Side-chain swaps in a minibinder against a Desulfomicrobium esterase

The target is an esterase from Desulfomicrobium.

Target sequence: MARVQIELPQAWLYRVRLAVRVSDVNYGGHLGNDRVLGLAHEARVMWLSSLGLSEKDVGGAGLIMADAALVFQAEAFLGDELDVDLGVTEVRRSGFELVYRLTRVSDRAEIAVVKTGMVCFDYAARKVARVTESFARLLGVQA

Starting binder sequence: SELEKVERDDEGRVHLRFKDKVVVTVEKDPDGAYYITINADFSLDINQEYFDKILEIALSVMER

Structure prediction before any mutation:
Amino acid sequence: MARVQIELPQAWLYRVRLAVRVSDVNYGGHLGNDRVLGLAHEARVMWLSSLGLSEKDVGGAGLIMADAALVFQAEAFLGDELDVDLGVTEVRRSGFELVYRLTRVSDRAEIAVVKTGMVCFDYAARKVARVTESFARLLGVQA
Amino acid sequence: SELEKVERDDEGRVHLRFKDKVVVTVEKDPDGAYYITINADFSLDINQEYFDKILEIALSVMER
């Protein structure tokens, strides 16, 4: 059982700046580690939106999250601004891996790295769907 | 999403097994870094909100 290692993508597709808000922190003012997936989700939604897409529609199919891996390196605090870099490390027949790097803007400290396994899904047919050729081009990873 | 079992292995990792076959593995380094995986069978009932809740439960167990 090897330690979790998250390989970073060769290129980042998107960056968004998110603030650590009151709803994200515990009583000590620290970003709750349980909130990190929520920040990654926000970045994913914003990325898709920037492409004219949504989690319900990436070209005729939606997206479902199938698994996650998280590495927490440092704490973030209320009022911190975090850059969330988003990229793809692998594209498969019906899915792809997203990687998110959370970095505090003020000092460039690495806060966390997240990986989410995404599956394309046809909600009307209730079936796993293929990553379309057009969507694969937007994901940017060479076969 | 009911927690069924918590086990520690020989290497100090904590494994949380949930009723719906979701497994969370948590390792904390001496330096304070956390390493977490959440492995789930694919299903329509497993979404972002579900993963957020599973992570919350797992981290709560680690703080007990």
């Amino acid at each position: 059982m090897a330690r979790v290692q998250i390989e970073l993508p060769q290129a980042w597709l998107y960056r968004v700046r998110l603030a650590v808000r009151v709803s994200d922190v515990n009583y000590g003012g620290h970003l709750g580690n349980d909130r990190v997936l929520g920040l990654a989700h926000e970045a994913r939604v914003m990325w898709l939106s920037s492409l004219g897409l949504s989690e319900k529609d990436v070209g005729g199919a939606g997206l479902i999250m199938a698994d996650a891996a998280l590495v927490f390196q440092a704490e973030a605090f209320l009022g911190d601004e975090l850059d969330v870099d988003l990229g793809v490390t692998e594209v498969r027949r019906s899915g792809f891996e997203l990687v998110y790097r959370l970095t505090r803007v003020s000092d460039r400290a690495e806060i966390a790295v997240v990986k989410t396994g995404m599956v394309c899904f046809d909600y009307a047919a209730r079936k796993v769907a293929r990553v379309t050729e057009s969507f694969a081009r937007l994901l940017g990873v060479q076969a | 999403s009911e927690l069924e079992k918590v086990e520690r292995d020989d290497e100090g990792r904590v494994h949380l097994r949930f009723k719906d076959k979701v497994v969370v593995t948590v390792e904390k380094d001496p330096d304070g870094a956390y390493y977490i995986t959440i492995n789930a069978d694919f299903s329509l009932d497993i979404n972002q909100e579900y993963f957020d809740k599973i992570l919350e439960i797992a981290l709560s167990v680690m703080e007990r």

All structures and binding outcomes described here come from computation, not from experiment.

The first mutant changes binder arginine 13 to tryptophan, threonine 37 to leucine and leucine 55 to histidine. In the starting design, the initial baseline, these touch target Met1, Val4 and the Asp34, Leu37 and Leu70 patch, respectively. The mutant is predicted to bind far less avidly than the baseline. It has no reliable bound position, though polar histidine may be a poor partner for the target's leucines.

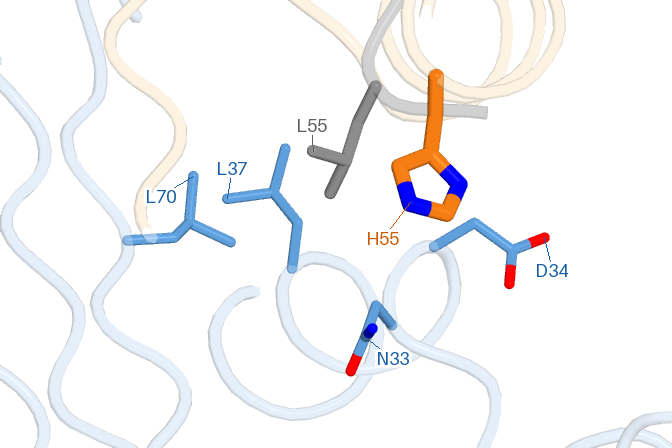
Binder leucine 55 to histidine is shown near target Asp34, Leu37 and Leu70, with the old side chain gray, the new one orange and target residues blue. In every panel, a dashed line is a polar contact in that particular model; only those that persist from model to model count as bonds in the text.

The next swaps are aspartate 52 to asparagine and leucine 55 to phenylalanine, both in the binder's helix. Asp52 grazes target Leu37 and Gly38, beside the patch under Leu55. Together they are a predicted setback for binding. The ring reaches target Asn33 and Phe72 but leaves Leu37, and binder Ile36 stops packing against target Leu70, which suggests crowding.

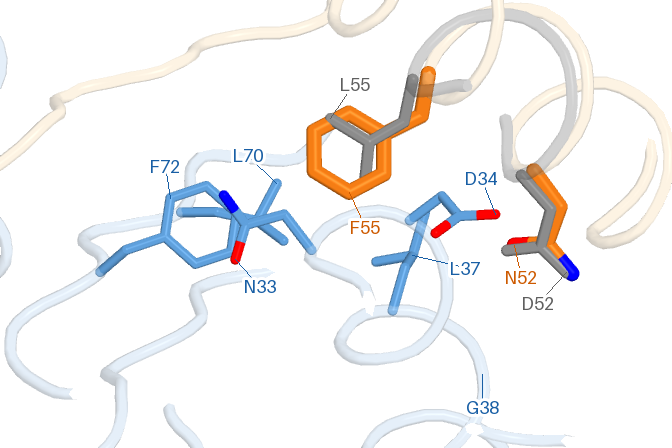
Binder leucine 55 to phenylalanine and aspartate 52 to asparagine appear with target Leu37, Leu70 and Phe72.

Binder arginine 13 to tyrosine comes with phenylalanine 51 to leucine. Arg13 touches target Met1, and Phe51 reaches from the helix across target Met65, Ala66 and Asp67. Affinity is estimated to be lower than the baseline's. Tyr13 hydrogen-bonds to the backbone of target Met1 and Arg3, but Leu51 keeps only Met65. The lost coverage may outweigh the new bonds.

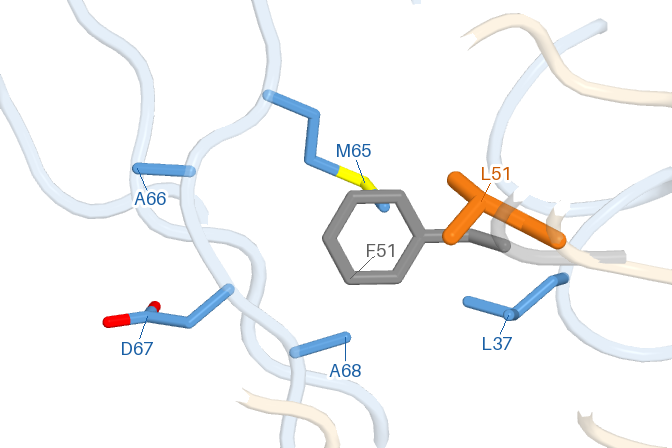
Binder phenylalanine 51 to leucine is shown against target Met65, Ala66 and Asp67.

Another mutant changes binder tyrosine 35 to phenylalanine and phenylalanine 51 to threonine. Tyr35, on the fourth strand, rests against target Arg3, Val4 and Val71. According to the prediction, the pair makes the binder much worse at holding the target. No dependable complex emerges; threonine is plausibly too small to replace the ring.

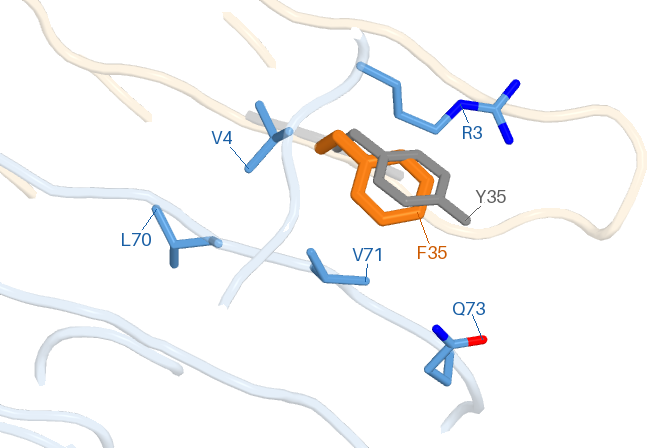
Binder tyrosine 35 to phenylalanine is laid onto the baseline pose near target Arg3, Val4 and Val71.

Binder phenylalanine 51 to threonine recurs with serine 43 to arginine and leucine 55 to glutamine. Ser43, in a loop, only brushes target Ile64. This mutant is predicted to bind less avidly than the baseline. Its placement is uncertain, but exchanging large nonpolar side chains for polar ones probably weakens the helix's packing face.

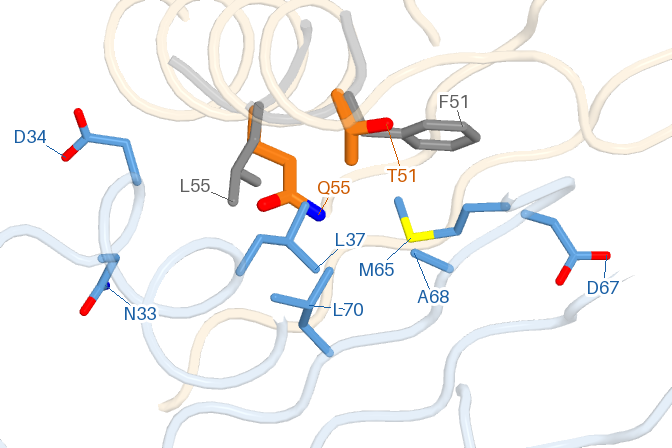
Binder leucine 55 to glutamine and phenylalanine 51 to threonine are laid onto the baseline pose near target Leu37, Met65 and Leu70.

On the binder's fourth strand, tyrosine 34 to phenylalanine accompanies alanine 40 to leucine. Tyr34 lies against target Phe72 and pairs with its backbone, while Ala40 skims target Ala66. Introduced into this binder, the swaps are an expected setback. The model cannot place the mutant with confidence, so contacts offer no explanation.

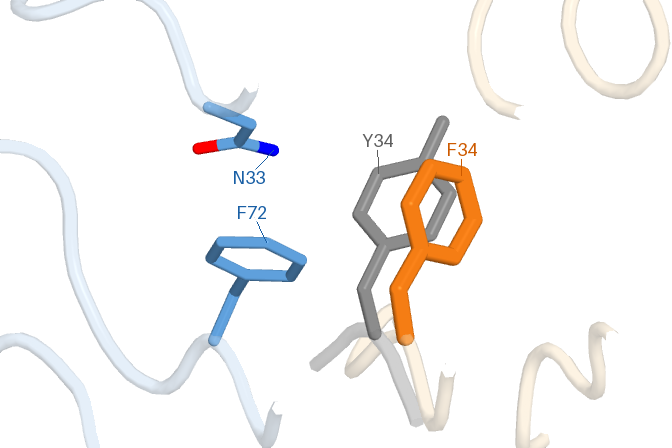
Binder tyrosine 34 to phenylalanine appears beside target Asn33 and Phe72.

Next come binder tyrosine 35 to phenylalanine, isoleucine 36 to leucine and phenylalanine 51 to isoleucine. Ile36 pairs with the backbone of target Leu70 and touches both Leu70 and Phe72. Estimated affinity is close to that of the baseline, which is retained. The binder docks differently: Leu36 pairs with target Ala68, Phe35 meets target Ala69, and Ile51 meets target Ile64 and Met65. The tie therefore says little about these swaps in the original arrangement.

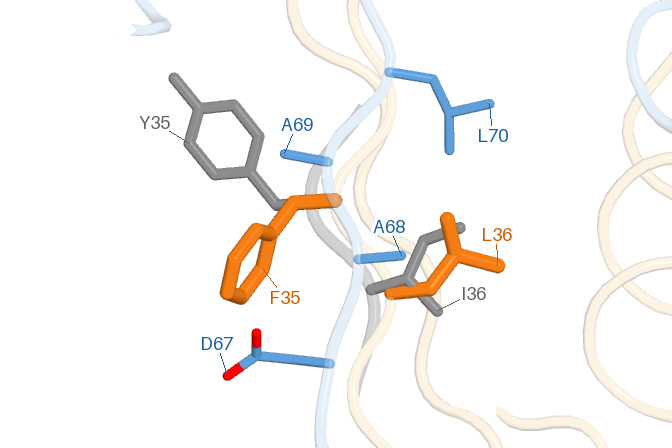
Binder tyrosine 35 to phenylalanine and isoleucine 36 to leucine are shown near target Ala68, Ala69 and Leu70, with the old binder laid onto the new pose.

Binder aspartate 9 to asparagine is paired with glutamine 48 to leucine. Asp9 has no lasting contact, whereas Gln48, in the helix, touches target His41 and hydrogen-bonds to target Arg44 and the Leu37 backbone. The prediction has the binder holding the target less well. Leu48 contacts target His41 and Met65, but its side chain cannot hydrogen-bond, the likely cost.

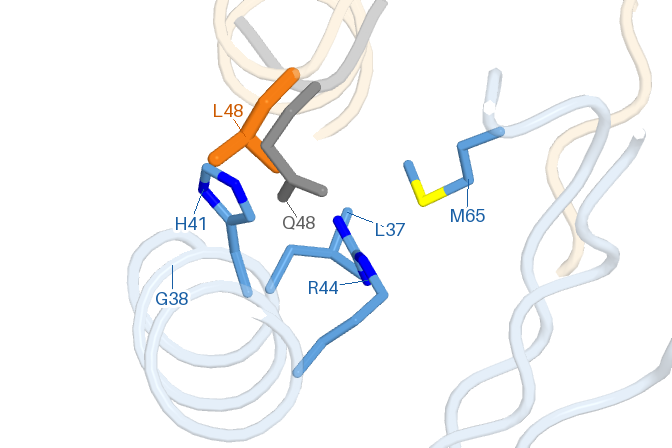
Binder glutamine 48 to leucine is shown among target Leu37, His41, Arg44 and Met65.

Binder glutamine 48 to phenylalanine then joins isoleucine 38 to tyrosine, at a strand position whose backbone pairs with target Ala68. The mutant is expected to bind far less avidly than the baseline. No trustworthy pose results. Losing the glutamine amide while accommodating bulky rings may be responsible.

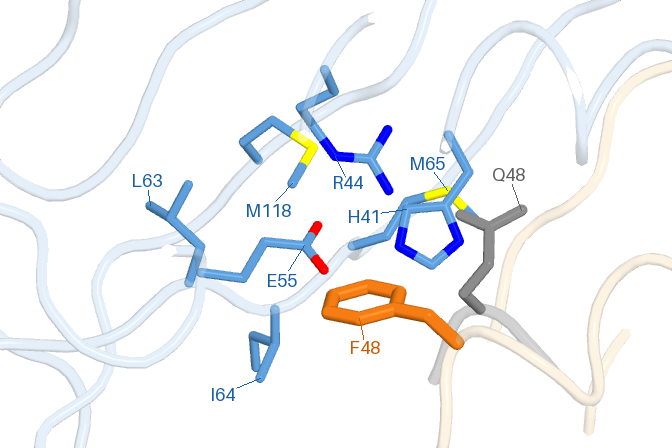
Binder glutamine 48 to phenylalanine appears with target His41, Arg44 and Met65.

The following mutant changes binder tyrosine 35 to arginine, aspartate 52 to glutamate and glutamate 56 to alanine. Tyr35 touches target Arg3, Val4 and Val71, Asp52 scarcely reaches the target, and Glu56 sits against the like charge of target Asp34. The combination is a predicted improvement and becomes the baseline. Binder Arg35 hydrogen-bonds to the backbone of target Val4, despite lying near the positive Arg3. The longer Glu52 touches target Leu37 and forms a salt bridge with the target's own Arg35, while Ala56 keeps contact with target Asp34 without repulsion. Any of these could contribute.

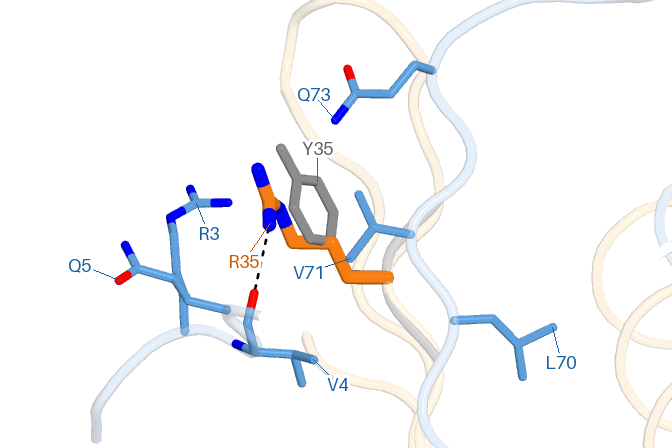
Binder tyrosine 35 to arginine is shown beside target Arg3, Val4 and Val71.

The binder's strand next takes arginine 35 to glutamine, isoleucine 36 to valine and isoleucine 38 to asparagine. The old residues bond to the target backbone at Val4, Leu70 and Ala68, respectively. Affinity is estimated to be far below the baseline's. Val36 now pairs with target Ala68 and Asn38 with target Ala66, and the backbone bond to target Phe72 disappears. The strand seems to have slipped into a poorer register.

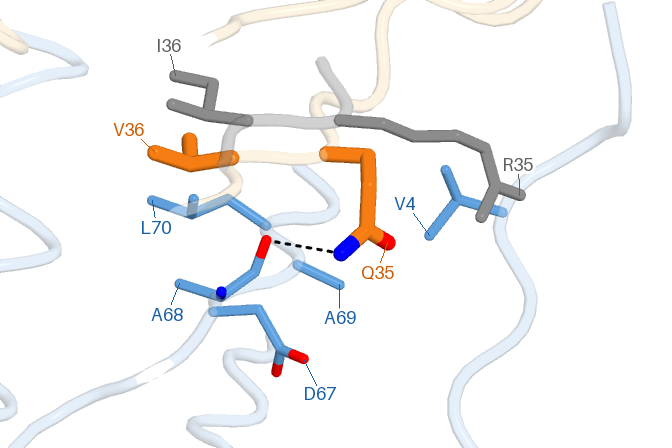
Binder arginine 35 to glutamine and isoleucine 36 to valine appear near target Val4, Ala68 and Leu70, with the old binder laid onto the new pose.

Binder isoleucine 36 to valine returns alongside tyrosine 34 to aspartate. Both old residues lean on target Phe72. According to the prediction, the binder now holds the target better, and both swaps are carried forward. Backbone pairing with target Leu70 and Phe72 persists, and binder Thr37 gains contact with target Ala69. Smaller side chains may let the strand settle, though the contacts change too little to be sure.

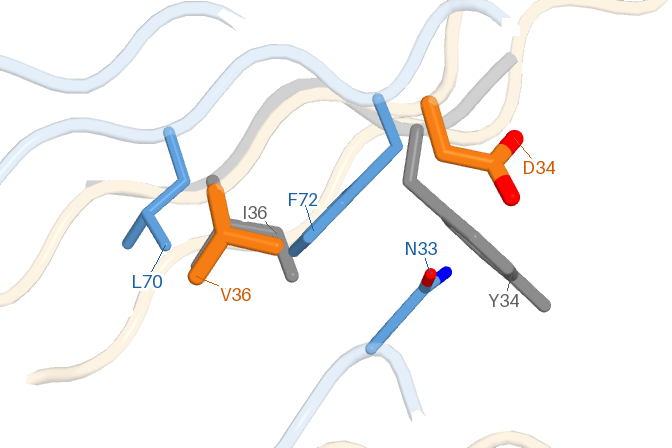
Binder isoleucine 36 to valine and tyrosine 34 to aspartate are shown with target Asn33, Leu70 and Phe72.

Binder valine 36 to tryptophan is combined with leucine 59 to proline. Val36 touches target Phe72, and Leu59, in the helix, covers target Asn33 and Asp34. The mutant is predicted to bind much less avidly than the baseline. Trp36 preserves the valine's contacts, but Pro59 only grazes target Asn33. Proline, lacking a backbone amide hydrogen, may also disturb the helix.

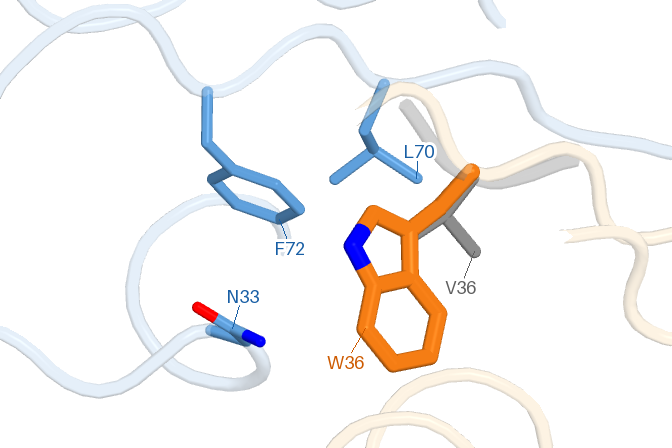
Binder valine 36 to tryptophan appears near target Asn33, Leu70 and Phe72.

At the start of the binder's fourth strand, alanine 33 to tyrosine joins aspartate 34 to glutamine. The old residues touch target Gln73 and Phe72, respectively. The swaps are a computed improvement for binding and enter the baseline. Tyr33 spreads over target Val71, Phe72 and Gln73, Gln34 keeps the backbone pairing, and binder Leu59 reaches target Phe72. The broader packing plausibly outweighs the loss of binder Asp29's salt bridge to target Arg3.

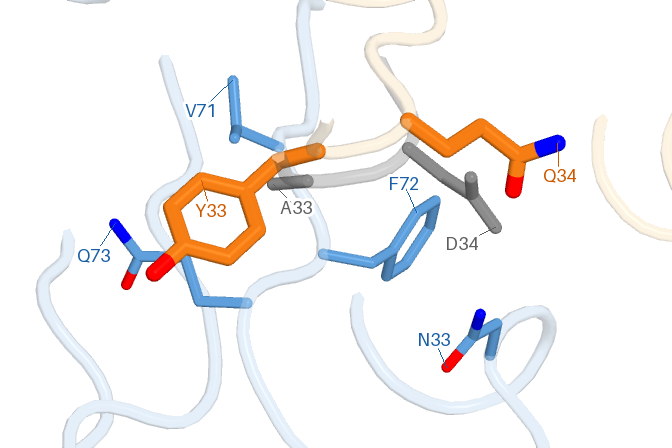
Binder aspartate 34 to glutamine and alanine 33 to tyrosine are shown against target Val71, Phe72 and Gln73.

Binder glutamate 4 to leucine comes with threonine 37 to leucine. Glu4 makes no steady contact, and Thr37 skims target Ala68 and Ala69. Estimated affinity is far lower than the baseline's. Neither leucine makes firm contact, while binder Tyr33, Val36 and Phe42 lose target Val71, Phe72 and Phe121, respectively. The harm appears to be indirect.

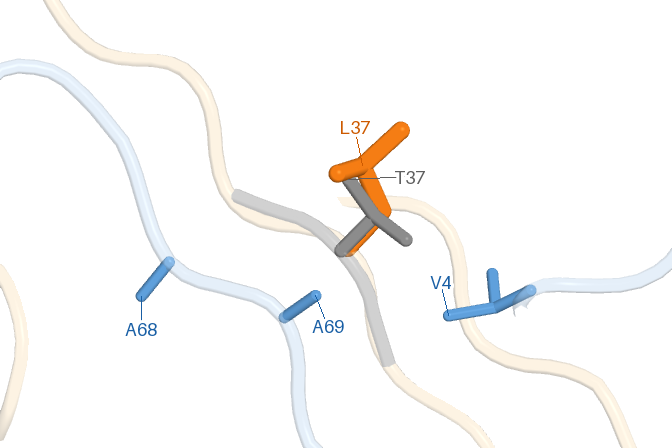
Binder threonine 37 to leucine appears with target Val4, Ala68 and Ala69.

Binder threonine 37 to leucine is tried again with phenylalanine 51 to tryptophan, which replaces the ring over target Met65 through Asp67. The binder is predicted to be worse at holding the target. The leucine meets target Ala69 and Trp51 adds target Leu37, yet binder Tyr33 and Val36 leave target Phe72, and binder Phe42 leaves target Phe121. Similar losses in both mutants cast suspicion on their shared swap.

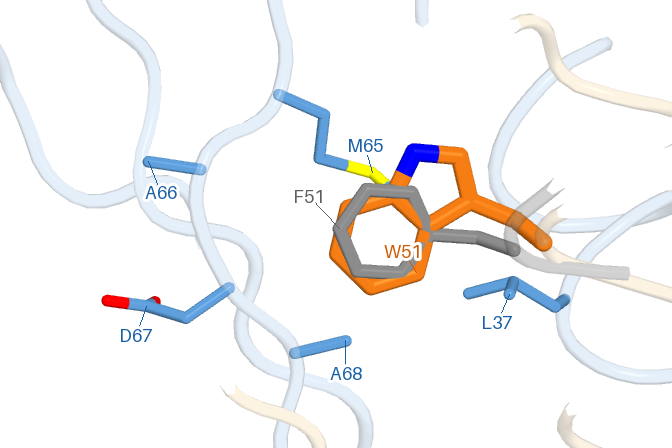
Binder phenylalanine 51 to tryptophan is shown among target Leu37, Met65, Ala66 and Asp67.

Binder aspartate 29 to methionine accompanies glutamate 52 to tyrosine. Asp29, on the third strand, brushes target Gln5 and Val71, and Glu52 rests on target Leu37. This mutant is expected to bind far less avidly than the baseline. Met29 touches target Arg3 and Tyr52 hydrogen-bonds to target His41, but binder Gln48 loses its bond to the target Leu37 backbone, and binder Tyr33 leaves target Phe72. The new contacts may displace more valuable ones.

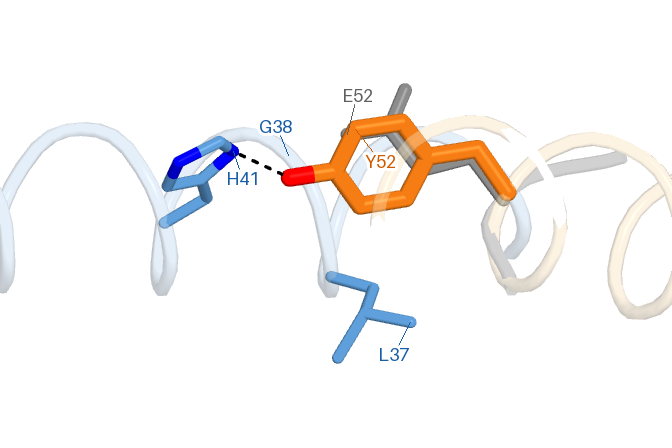
Binder glutamate 52 to tyrosine appears beside target Leu37, Gly38 and His41.

Binder tyrosine 33 to aspartate and phenylalanine 51 to valine replace the rings over target Val71 through Gln73 and Met65 through Asp67. They are a large predicted setback for binding. Of those target residues, Asp33 retains only Gln73 and Val51 only Met65, so reduced surface coverage is the probable cause.

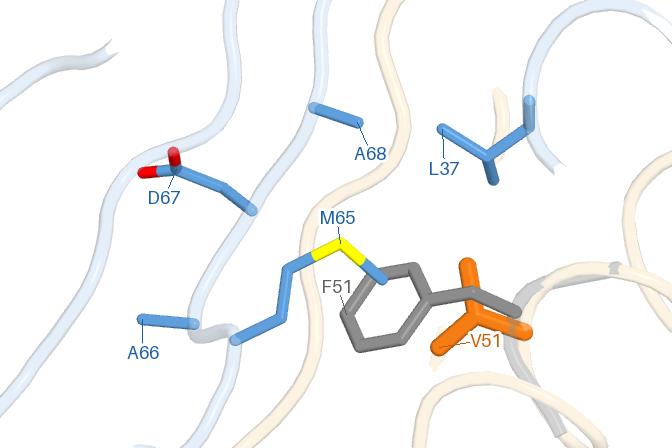
Binder phenylalanine 51 to valine is shown against target Met65, Ala66 and Asp67.

Binder arginine 35 to tyrosine and valine 36 to isoleucine restore starting residues. The arginine bonds to the backbone of target Val4, and the valine touches target Phe72. Affinity is estimated to be lower than the baseline's. Tyr35 keeps target Val71 but lacks the Val4 bond, and although Ile36 matches the valine's contacts, binder Leu59 leaves target Phe72. Either loss could matter.

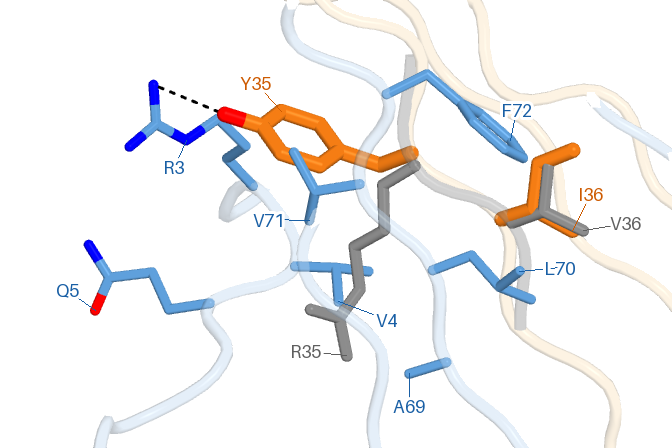
Binder arginine 35 to tyrosine and valine 36 to isoleucine appear with target Val4, Leu70, Val71 and Phe72.

The best design carries Tyr33, Gln34, Arg35, Val36, Glu52 and Ala56. Its interface is confidently modelled, and it is predicted to bind far better than the starting design.

Final binder sequence: SELEKVERDDEGRVHLRFKDKVVVTVEKDPDGYQRVTINADFSLDINQEYFEKILAIALSVMER

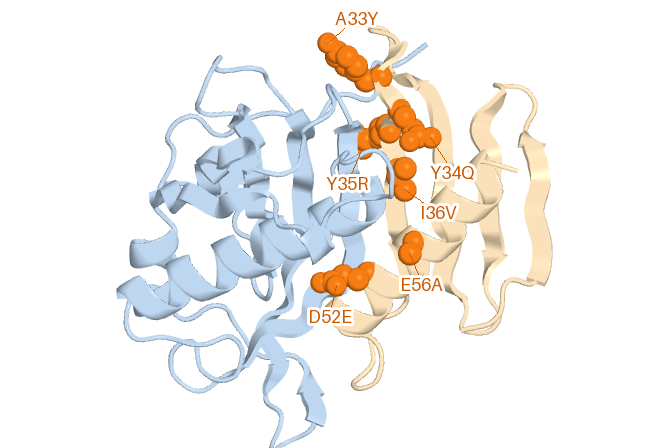
The final complex shows the target in pale blue and the binder in pale orange, with side chains that differ from the start as orange spheres.

The predictions favor a binder strand whose positions 34, 36 and 38 pair with the backbone of target Phe72, Leu70 and Ala68. Side-chain preferences are inferences, since every mutant combines swaps. Along that strand they point to an aromatic ring at 33, arginine at 35 to reach target Val4, compact valine at 36, and the original threonine and isoleucine at 37 and 38. Position 34 keeps its pairing with quite different side chains. Binder Phe42 and Leu44, never varied, supply nonpolar contact around target Phe121.

On the binder's helix, the predictions favor hydrogen-bonding glutamine at 48, phenylalanine at 51, glutamate at 52, leucines at 55 and 59, and a small uncharged residue at 56 beside target Asp34. They disfavor proline at 59, polar replacements at 51 and 55, leucine at 37, and added bulk that gains local contact while loosening the packing on target Phe72 or Phe121.